Designing a nanobody against a Bacillales helix-turn-helix regulator

The site on this target, a helix-turn-helix transcriptional regulator from Bacillales, mixes aromatic and aliphatic side chains with charged and polar ones, spread over helices and loops. A binder has to cover the greasy surface closely without crowding it or stranding a charge away from water. All structures here are computed models, and every binding outcome is a prediction drawn from them rather than a measurement.

The target sequence, which may be one domain of the protein: MPLSVPIWNEGRVGSVLRLLLMMEFGTLINACRTRAGFSQEKLAEMLNRSRSCISKFEKNKKTVDAETFFRVLDLTNSKDILFSIASGVDFVTIAQQILQVTGVGG

The starting nanobody: QVQLVEYGGGSVQAGGYLRLSCVASGSIDNFLFTGWYRQAPGKERELVASIFSGGSTVYADSVKGRFTISRDNAKNTVYLQMNSLKPEDTAVYYCAALDLKKLSQRYWGQGTQVTVSS

The predicted pose of the binder on its target:
């Protein structure tokens, strides 16, 4: 099924997709953590970070590094989203799909 | 600013193999991922395979078990080994990368043609 947003199309669309990806890492972290049923405190403990750090990641107020992002995906069993990320699906759409699946814990 | 150049395309018979190389003009260490995409005539560009900075890989269902993506950071190169090629794999293959700090359309290569004849 083709994506609703063109995958790294040249020009205007590519720039918008890039901006959305940069802005939405925290949204993915929040969705993955929520689906796994972890509090921010629990995820912070697992990452050896403060809860405040996790909160800032999730609000996109602090840039998350790639190693931390992938560790979150591993800890929350969320590597299934990597195909969508590489396909250029916007992070808001990915997060919404994750949260719809977690209708109980979320 | 990084430029990507694809190598290794060509014509082969069905059942054959090719190895594509994507050579970056600078370090690939700061890419979130590097991937191979393809576009057949009259179709949209689609993801074939991608390798993420942490080593994780993803594949389109149509190529799983036949294609393998890998990287050599010392050579700033990402490879796509394509085995058991089918006529349906005929396309222009593009390398692309997403930088963690900076994105640009110049992070697409110009493409290399792969033609698989029956």
């Amino acid at each position: 099924m083709p994506l609703s947003v063109p995958i790294w199309n040249e020009g205007r669309v590519g720039s918008v997709l890039r901006l959305l990806l940069m802005m939405e890492f925290g949204t993915l972290i929040n969705a993955c953590r929520t689906r796994a049923g972890f509090s921010q405190e629990k995820l912070a403990e697992m990452l050896n970070r403060s809860r405040s750090c996790i909160s800032k990641f999730e609000k996109n107020k602090k840039t998350v590094d790639a190693e931390t992002f992938f560790r979150v995906l591993d800890l929350t069993n969320s590597k299934d989203i990597l195909f969508s990320i590489a396909s250029g699906v916007d992070f808001v759409t990915i997060a919404q799909q994750i949260l719809q699946v977690t209708g109980v814990g979320g | 600013q990084v430029q990507l150049v694809e190598y290794g395309g060509g014509s082969v018979q069905a059942g054959g193999y090719l190895r594509l190389s994507c050579v970056a003009s600078g370090s690939i260490d700061n890419f979130l991922f590097t991937g191979w995409y393809r576009q057949a005539p009259g179709k949209e560009r689609e993801l074939v395979a991608s390798i993420f900075s942490g080593g994780s890989t993803v594949y389109a269902d149509s190529v799983k078990g036949r294609f393998t993506i890998s990287r050599d950071n010392a050579k700033n190169t990402v490879y796509l080994q394509m085995n058991s090629l089918k006529p349906e794999d005929t396309a222009v293959y593009y390398c692309a990368a997403l930088d963690l700090k900076k994105l640009s359309q110049r992070y697409w290569g110009q493409g290399t043609q792969v033609t698989v004849s029956s």

Numbering is sequential along each chain and follows no antibody scheme. At the start, binder F52 in CDR2 lies against target F70, L82, I85 and A86. In CDR1, L32 meets target F25 and F70, and F33 meets target W8 and A86, while L100 in CDR3 touches target A66. Binder V58 and several framework residues complete the interface. Each round makes substitutions in the running best, initially this design, and is compared with it.

Round 1. The S50→K variant's affinity for the target is estimated to be far lower than that of the running best. Binder S50, in CDR2, only grazes target A86, and with lysine the model finds no reliable binding arrangement. A long, charged side chain probably fits poorly beside this nonpolar stretch of helix.

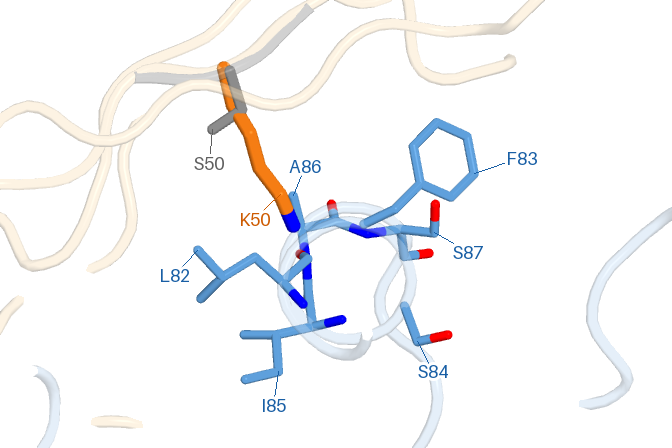
S50→K laid onto the earlier pose near target L82 to S87, with the old side chain gray, the new one orange and target residues blue. Dashes in these pictures mark polar contacts in a single prediction; the discussion ignores those that don't recur across predictions.

Round 2. Our model estimates that F52→M sharply diminishes binding. The binder's phenylalanine spans target F70, L82, I85 and A86, whereas the methionine variant has no dependable pose. Methionine is also hydrophobic, so the loss suggests that the ring's broad, rigid shape matters.

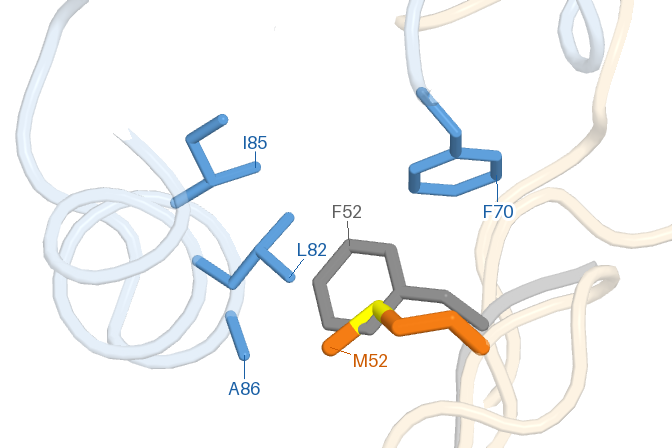
F52→M with target F70, L82, I85 and A86.

Round 3. With G54→I in CDR2 and L98→I in CDR3, the binder is predicted to bind less readily. I54 rests on target F70, which glycine only brushed, while I98 gives up a faint contact with target W8, and the pose moves. Either substitution could be responsible, and both are dropped.

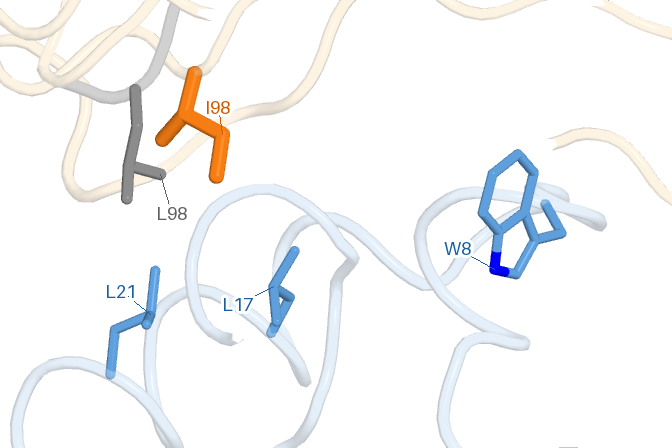
L98→I with target W8, L17 and L21.

Round 4. For L103→P in CDR3, predicted binding holds about level. The binder's leucine has no consistent partner in this model, and proline settles against target M23. The added contact brings no evident benefit, so the starting design remains the running best.

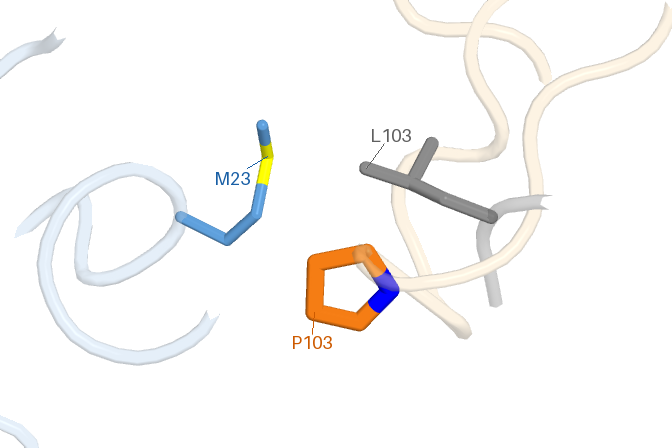
L103→P beside target M23, with the old binder laid onto the new pose.

Round 5. The Q105→K variant's affinity is estimated to be higher than that of the running best. Neither residue at this CDR3 position touches the target steadily, and binder Y37 loses its packing on target W8, so the contacts do not explain the gain. K105 is carried forward.

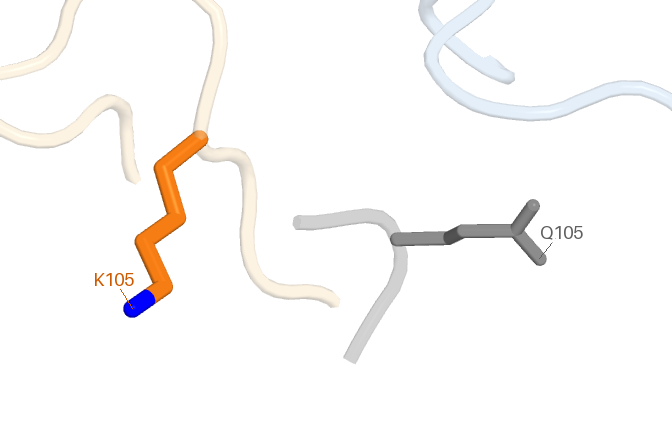
Q105→K with the old binder laid onto the new pose and no target residue close enough to draw.

Round 6. Our model estimates that L100→M and L103→E, both in CDR3, together boost binding. Where L100 touched only target A66, M100 reaches target F25, V64, D65, A66 and F69. L103, which lies on target F25 in the running best, becomes a glutamate with no steady contact. The pose shifts, with binder L32 trading target F70 for F69 and binder S56 picking up F70. Flexible methionine plausibly fills this patch better while glutamate faces water, but their effects cannot be separated. Both are carried forward.

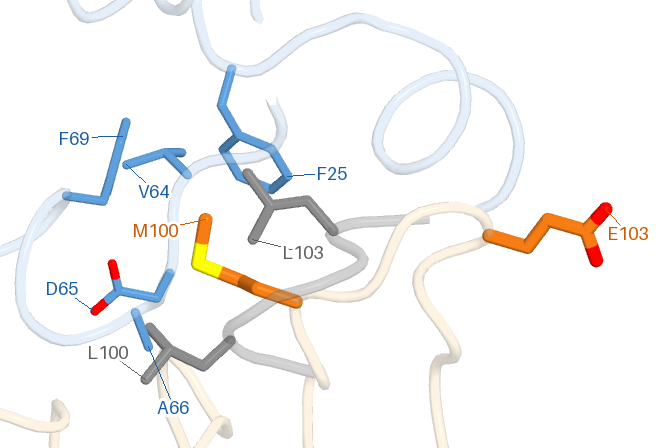
L100→M and L103→E with target F25, V64, D65, A66 and F69, the old binder laid onto the new pose.

Round 7. Given F52→I and S104→V, the binder is expected to bind far less readily. No trustworthy pose remains to replace the packing of F52 or the light touch of S104, in CDR3, on target F25. Round 2 makes the missing ring the likelier cause, although valine may contribute.

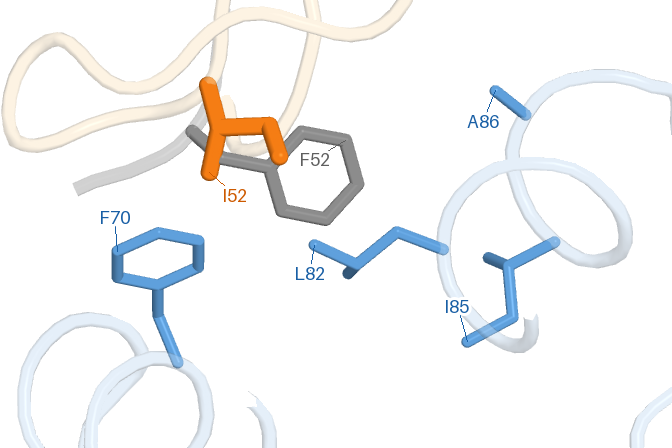
F52→I with target F70, L82, I85 and A86.

Round 8. Under S50→T and V58→L, both in CDR2, predicted binding worsens greatly. T50 presses on target A86, which serine only skimmed, and L58 keeps valine's partners, target L82 and F83. Binder F52, however, loses target I85 and A86. Extra bulk at either position may lever the ring off the helix.

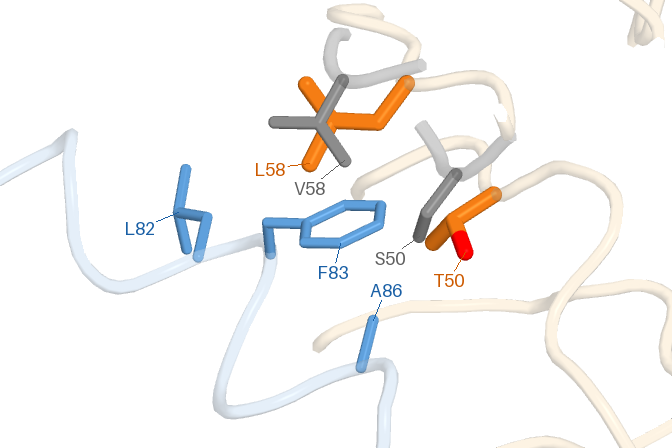
V58→L and S50→T with target L82, F83 and A86.

Round 9. The G54→L variant's affinity is estimated to be lower than that of the running best. Leucine lies against target E67 and F70, and binder L32 gains target F25 and F70, but binder S56 loses target F70 and M100 loses target F69. Glycine may allow a loop shape or a close approach that bulkier residues disturb, which would also fit round 3.

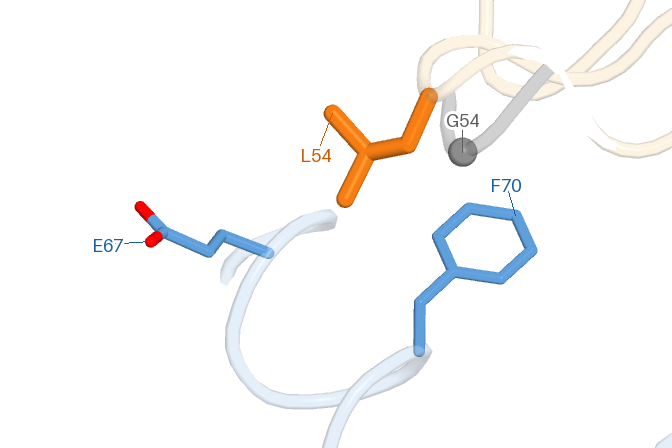
G54→L with target E67 and F70.

Round 10. Our model estimates that L32→I in CDR1 diminishes binding. Leucine contacts target F69, and isoleucine adds target F25 and F70, while binder S56 comes off F70. Branching next to the backbone may nudge the neighboring loops out of place. As in round 9, touching more of the target does not ensure a better fit.

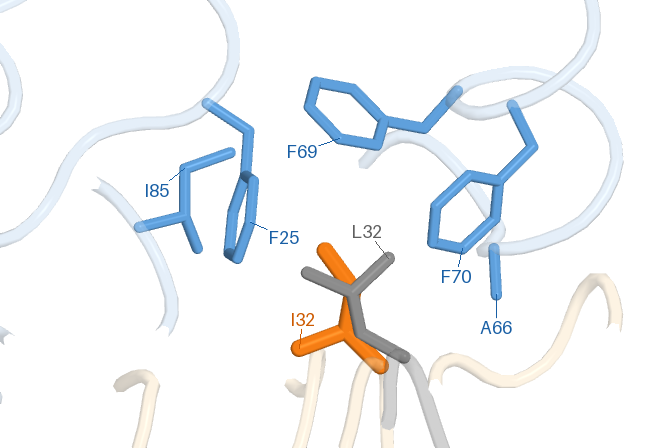
L32→I with target F25, A66, F69, F70 and I85.

Round 11. Carrying S50→R, the binder is predicted to bind much less readily. Serine's glancing contact with target A86 gives way to a complex the model cannot place with confidence. Like lysine, arginine presumably brings too much length and charge to a confined spot.

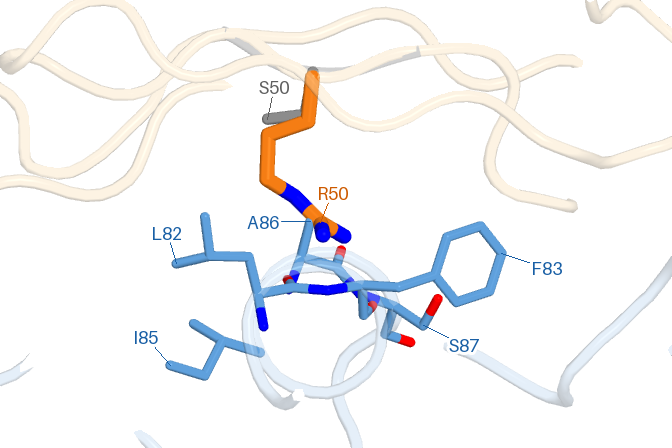
S50→R laid onto the earlier pose, with target L82, F83, I85, A86 and S87.

Round 12. With F52→K, predicted binding falls steeply. The packing on target F70, L82, I85 and A86 is replaced by no credible pose. Lysine lacks the flat ring, as methionine and isoleucine do, and would also put a charge among nonpolar side chains.

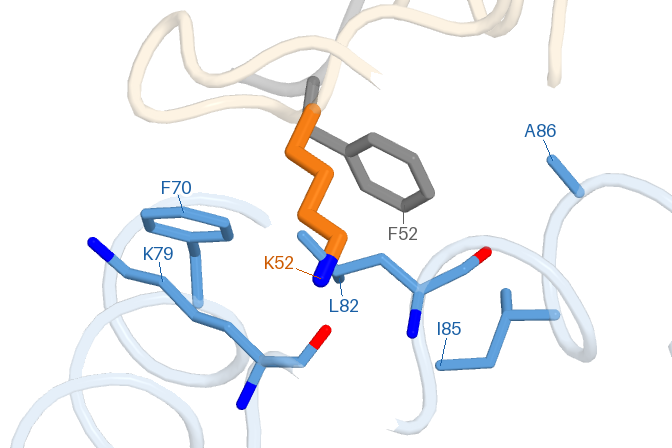
F52→K laid onto the earlier pose, with target F70, K79, L82, I85 and A86.

Round 13. The affinity of the variant with F52→I and G54→Y is estimated to be far below that of the running best. I52 keeps target F70 and L82 but misses I85 and A86, and Y54 lies on target E67, leaving glycine's faint contact with F70. In the shifted pose, binder S56 loses target F70 and V58 loses target L82. Binder L32 gains target I85, and S104 packs against target M23 and hydrogen-bonds to its backbone, apparently without making up for the disruption in CDR2.

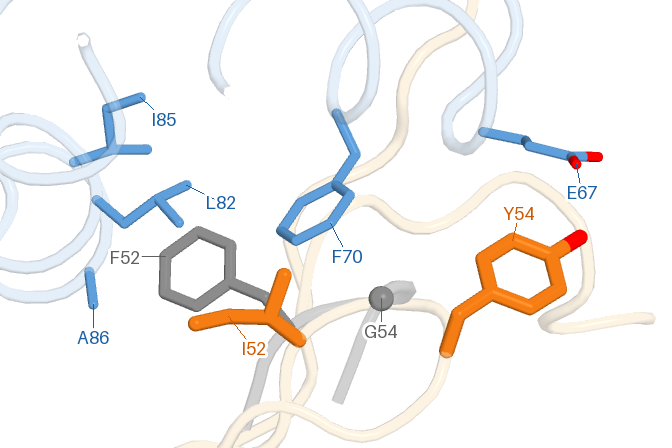
F52→I and G54→Y with target E67, F70, L82, I85 and A86.

Round 14. Our model estimates that F31→Y with F33→K, both in CDR1, severely diminishes binding. Binder F31 only grazes target A66, while F33 bridges target W8, I85 and A86, and the variant has no reliable pose. Putting a charge in place of that bridging ring is the likelier cause, though neither substitution is tested alone.

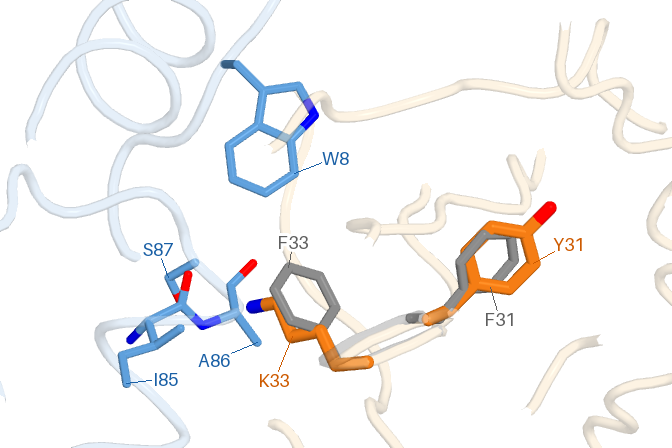
F33→K and F31→Y laid onto the earlier pose, with target W8, I85, A86 and S87.

Round 15. After R106→K in CDR3, the binder is expected to bind about as before. Both side chains rest on target W8, probably through their aliphatic stems, so arginine's guanidinium group seems dispensable. The running best is unchanged.

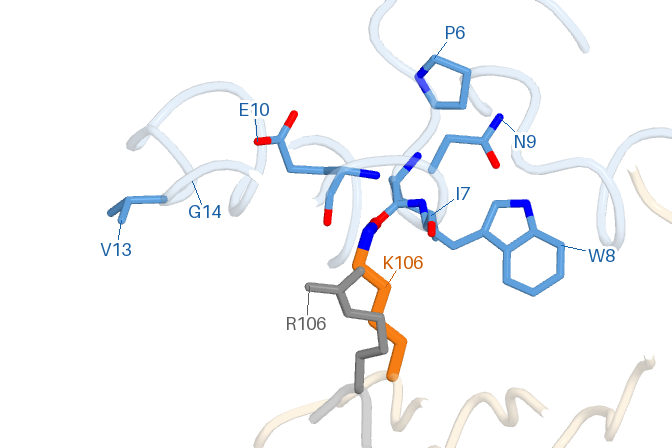
R106→K with target P6 to E10, V13 and G14.

Round 16. For N30→I in CDR1 together with V58→L, predicted binding worsens greatly. Isoleucine cannot make the hydrogen bond from binder N30 to the backbone of target A66, and finds no steady partner. L58 stays on target L82 and F83, but the pose moves, with binder L32 gaining target F70 and S56 losing it. Binder F52 again loses target I85 and A86, as in round 8. That repetition casts suspicion on L58, although the lost hydrogen bond may also matter.

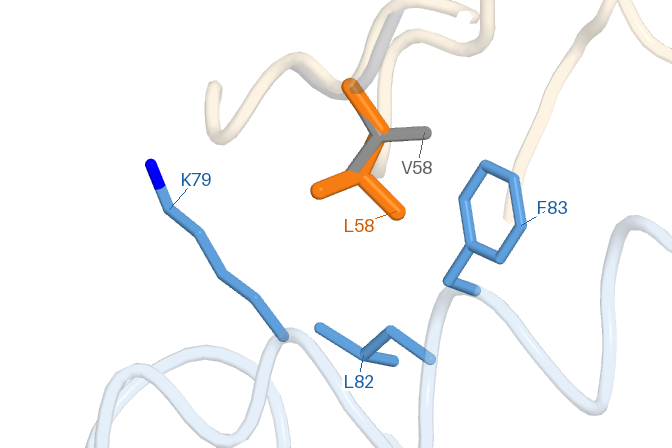
V58→L with target K79, L82 and F83, the old binder laid onto the new pose.

Round 17. The S50→W variant's affinity is estimated to be far lower than that of the running best. Where serine just reaches target A86, tryptophan leaves the model without a convincing pose. Since this side chain is uncharged, size is the simplest explanation common to the substitutions at binder position 50.

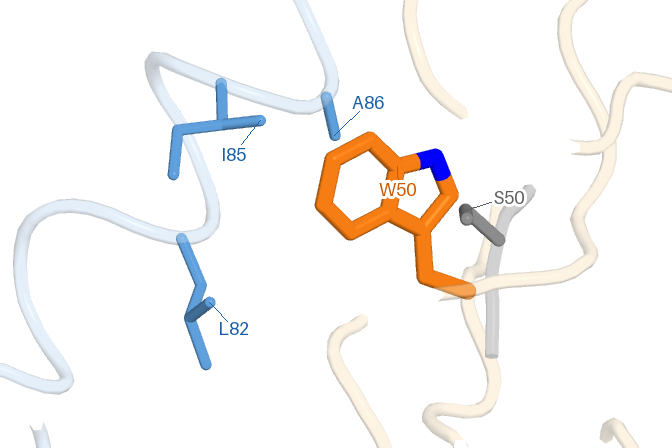
S50→W with target L82, I85 and A86.

Round 18. Our model estimates that S53→I in CDR2 with R106→I boosts binding. I53 sits firmly on target A66, E67 and F70, which serine only skimmed, and I106 keeps the contact with target W8. The fuller nonpolar cover at position 53 is a plausible source of the gain, but isoleucine may also suit the target's indole ring, and neither substitution is isolated. Both are kept.

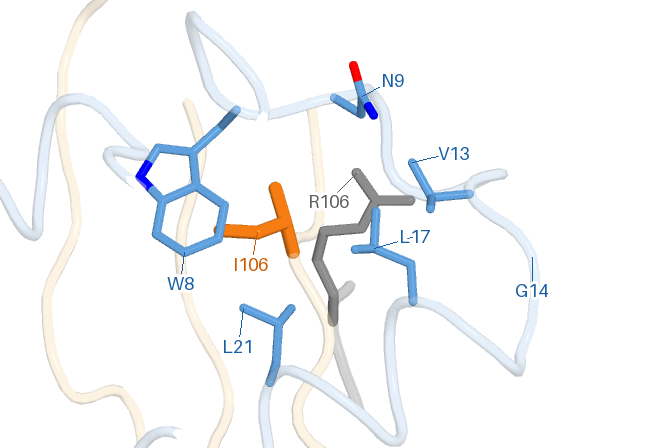
R106→I with target W8, N9, V13, G14, L17 and L21.

The round 18 design is the best overall, carrying S53→I, L100→M, L103→E, Q105→K and R106→I. It is predicted to bind far better than the start, and its interface is modeled with confidence.

The final sequence: QVQLVEYGGGSVQAGGYLRLSCVASGSIDNFLFTGWYRQAPGKERELVASIFIGGSTVYADSVKGRFTISRDNAKNTVYLQMNSLKPEDTAVYYCAALDMKKESKIYWGQGTQVTVSS

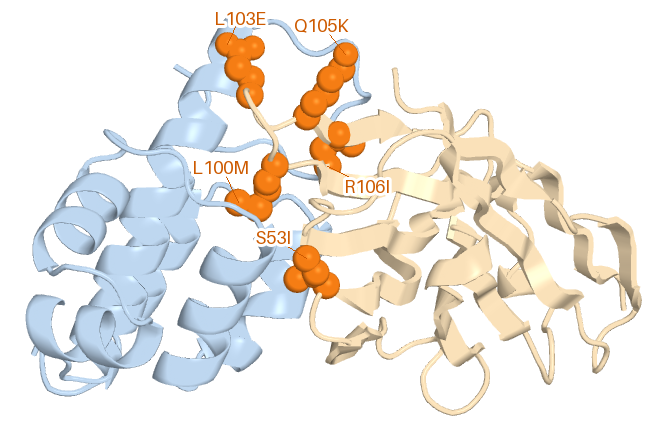
The whole final complex, with the target pale blue, the binder pale orange and side chains that differ from the start as orange spheres.

The predictions favor a binder built around the nonpolar surface of target F70, L82, I85 and A86, covered by phenylalanine at binder position 52. Beside it, binder F33 links that surface to target W8, while V58 and framework L47 cover target F83. Target W8 also takes nonpolar contact from binder Y37, I106 and W108. On the patch from target F25 and V64 to F70, the favored combination is flexible methionine at binder position 100, leucine at 32 and isoleucine at 53, with L98 and S104 against target F25.

The final model adds hydrogen bonds from binder N30 and Y37 to the backbone of target A66 and A86, respectively, and from binder S56 to target K79. Charge is accommodated at binder positions 103 and 105, clear of steady contact.

The predictions argue against enlarging binder S50 or G54, replacing the ring at 52, or swapping L32 for isoleucine. On the weaker evidence of paired substitutions, they also disfavor leucine at 58, lysine at 33 and losing the hydrogen bond at 30. Added bulk appears useful only where it leaves the existing packing, above all that of binder F52, in place.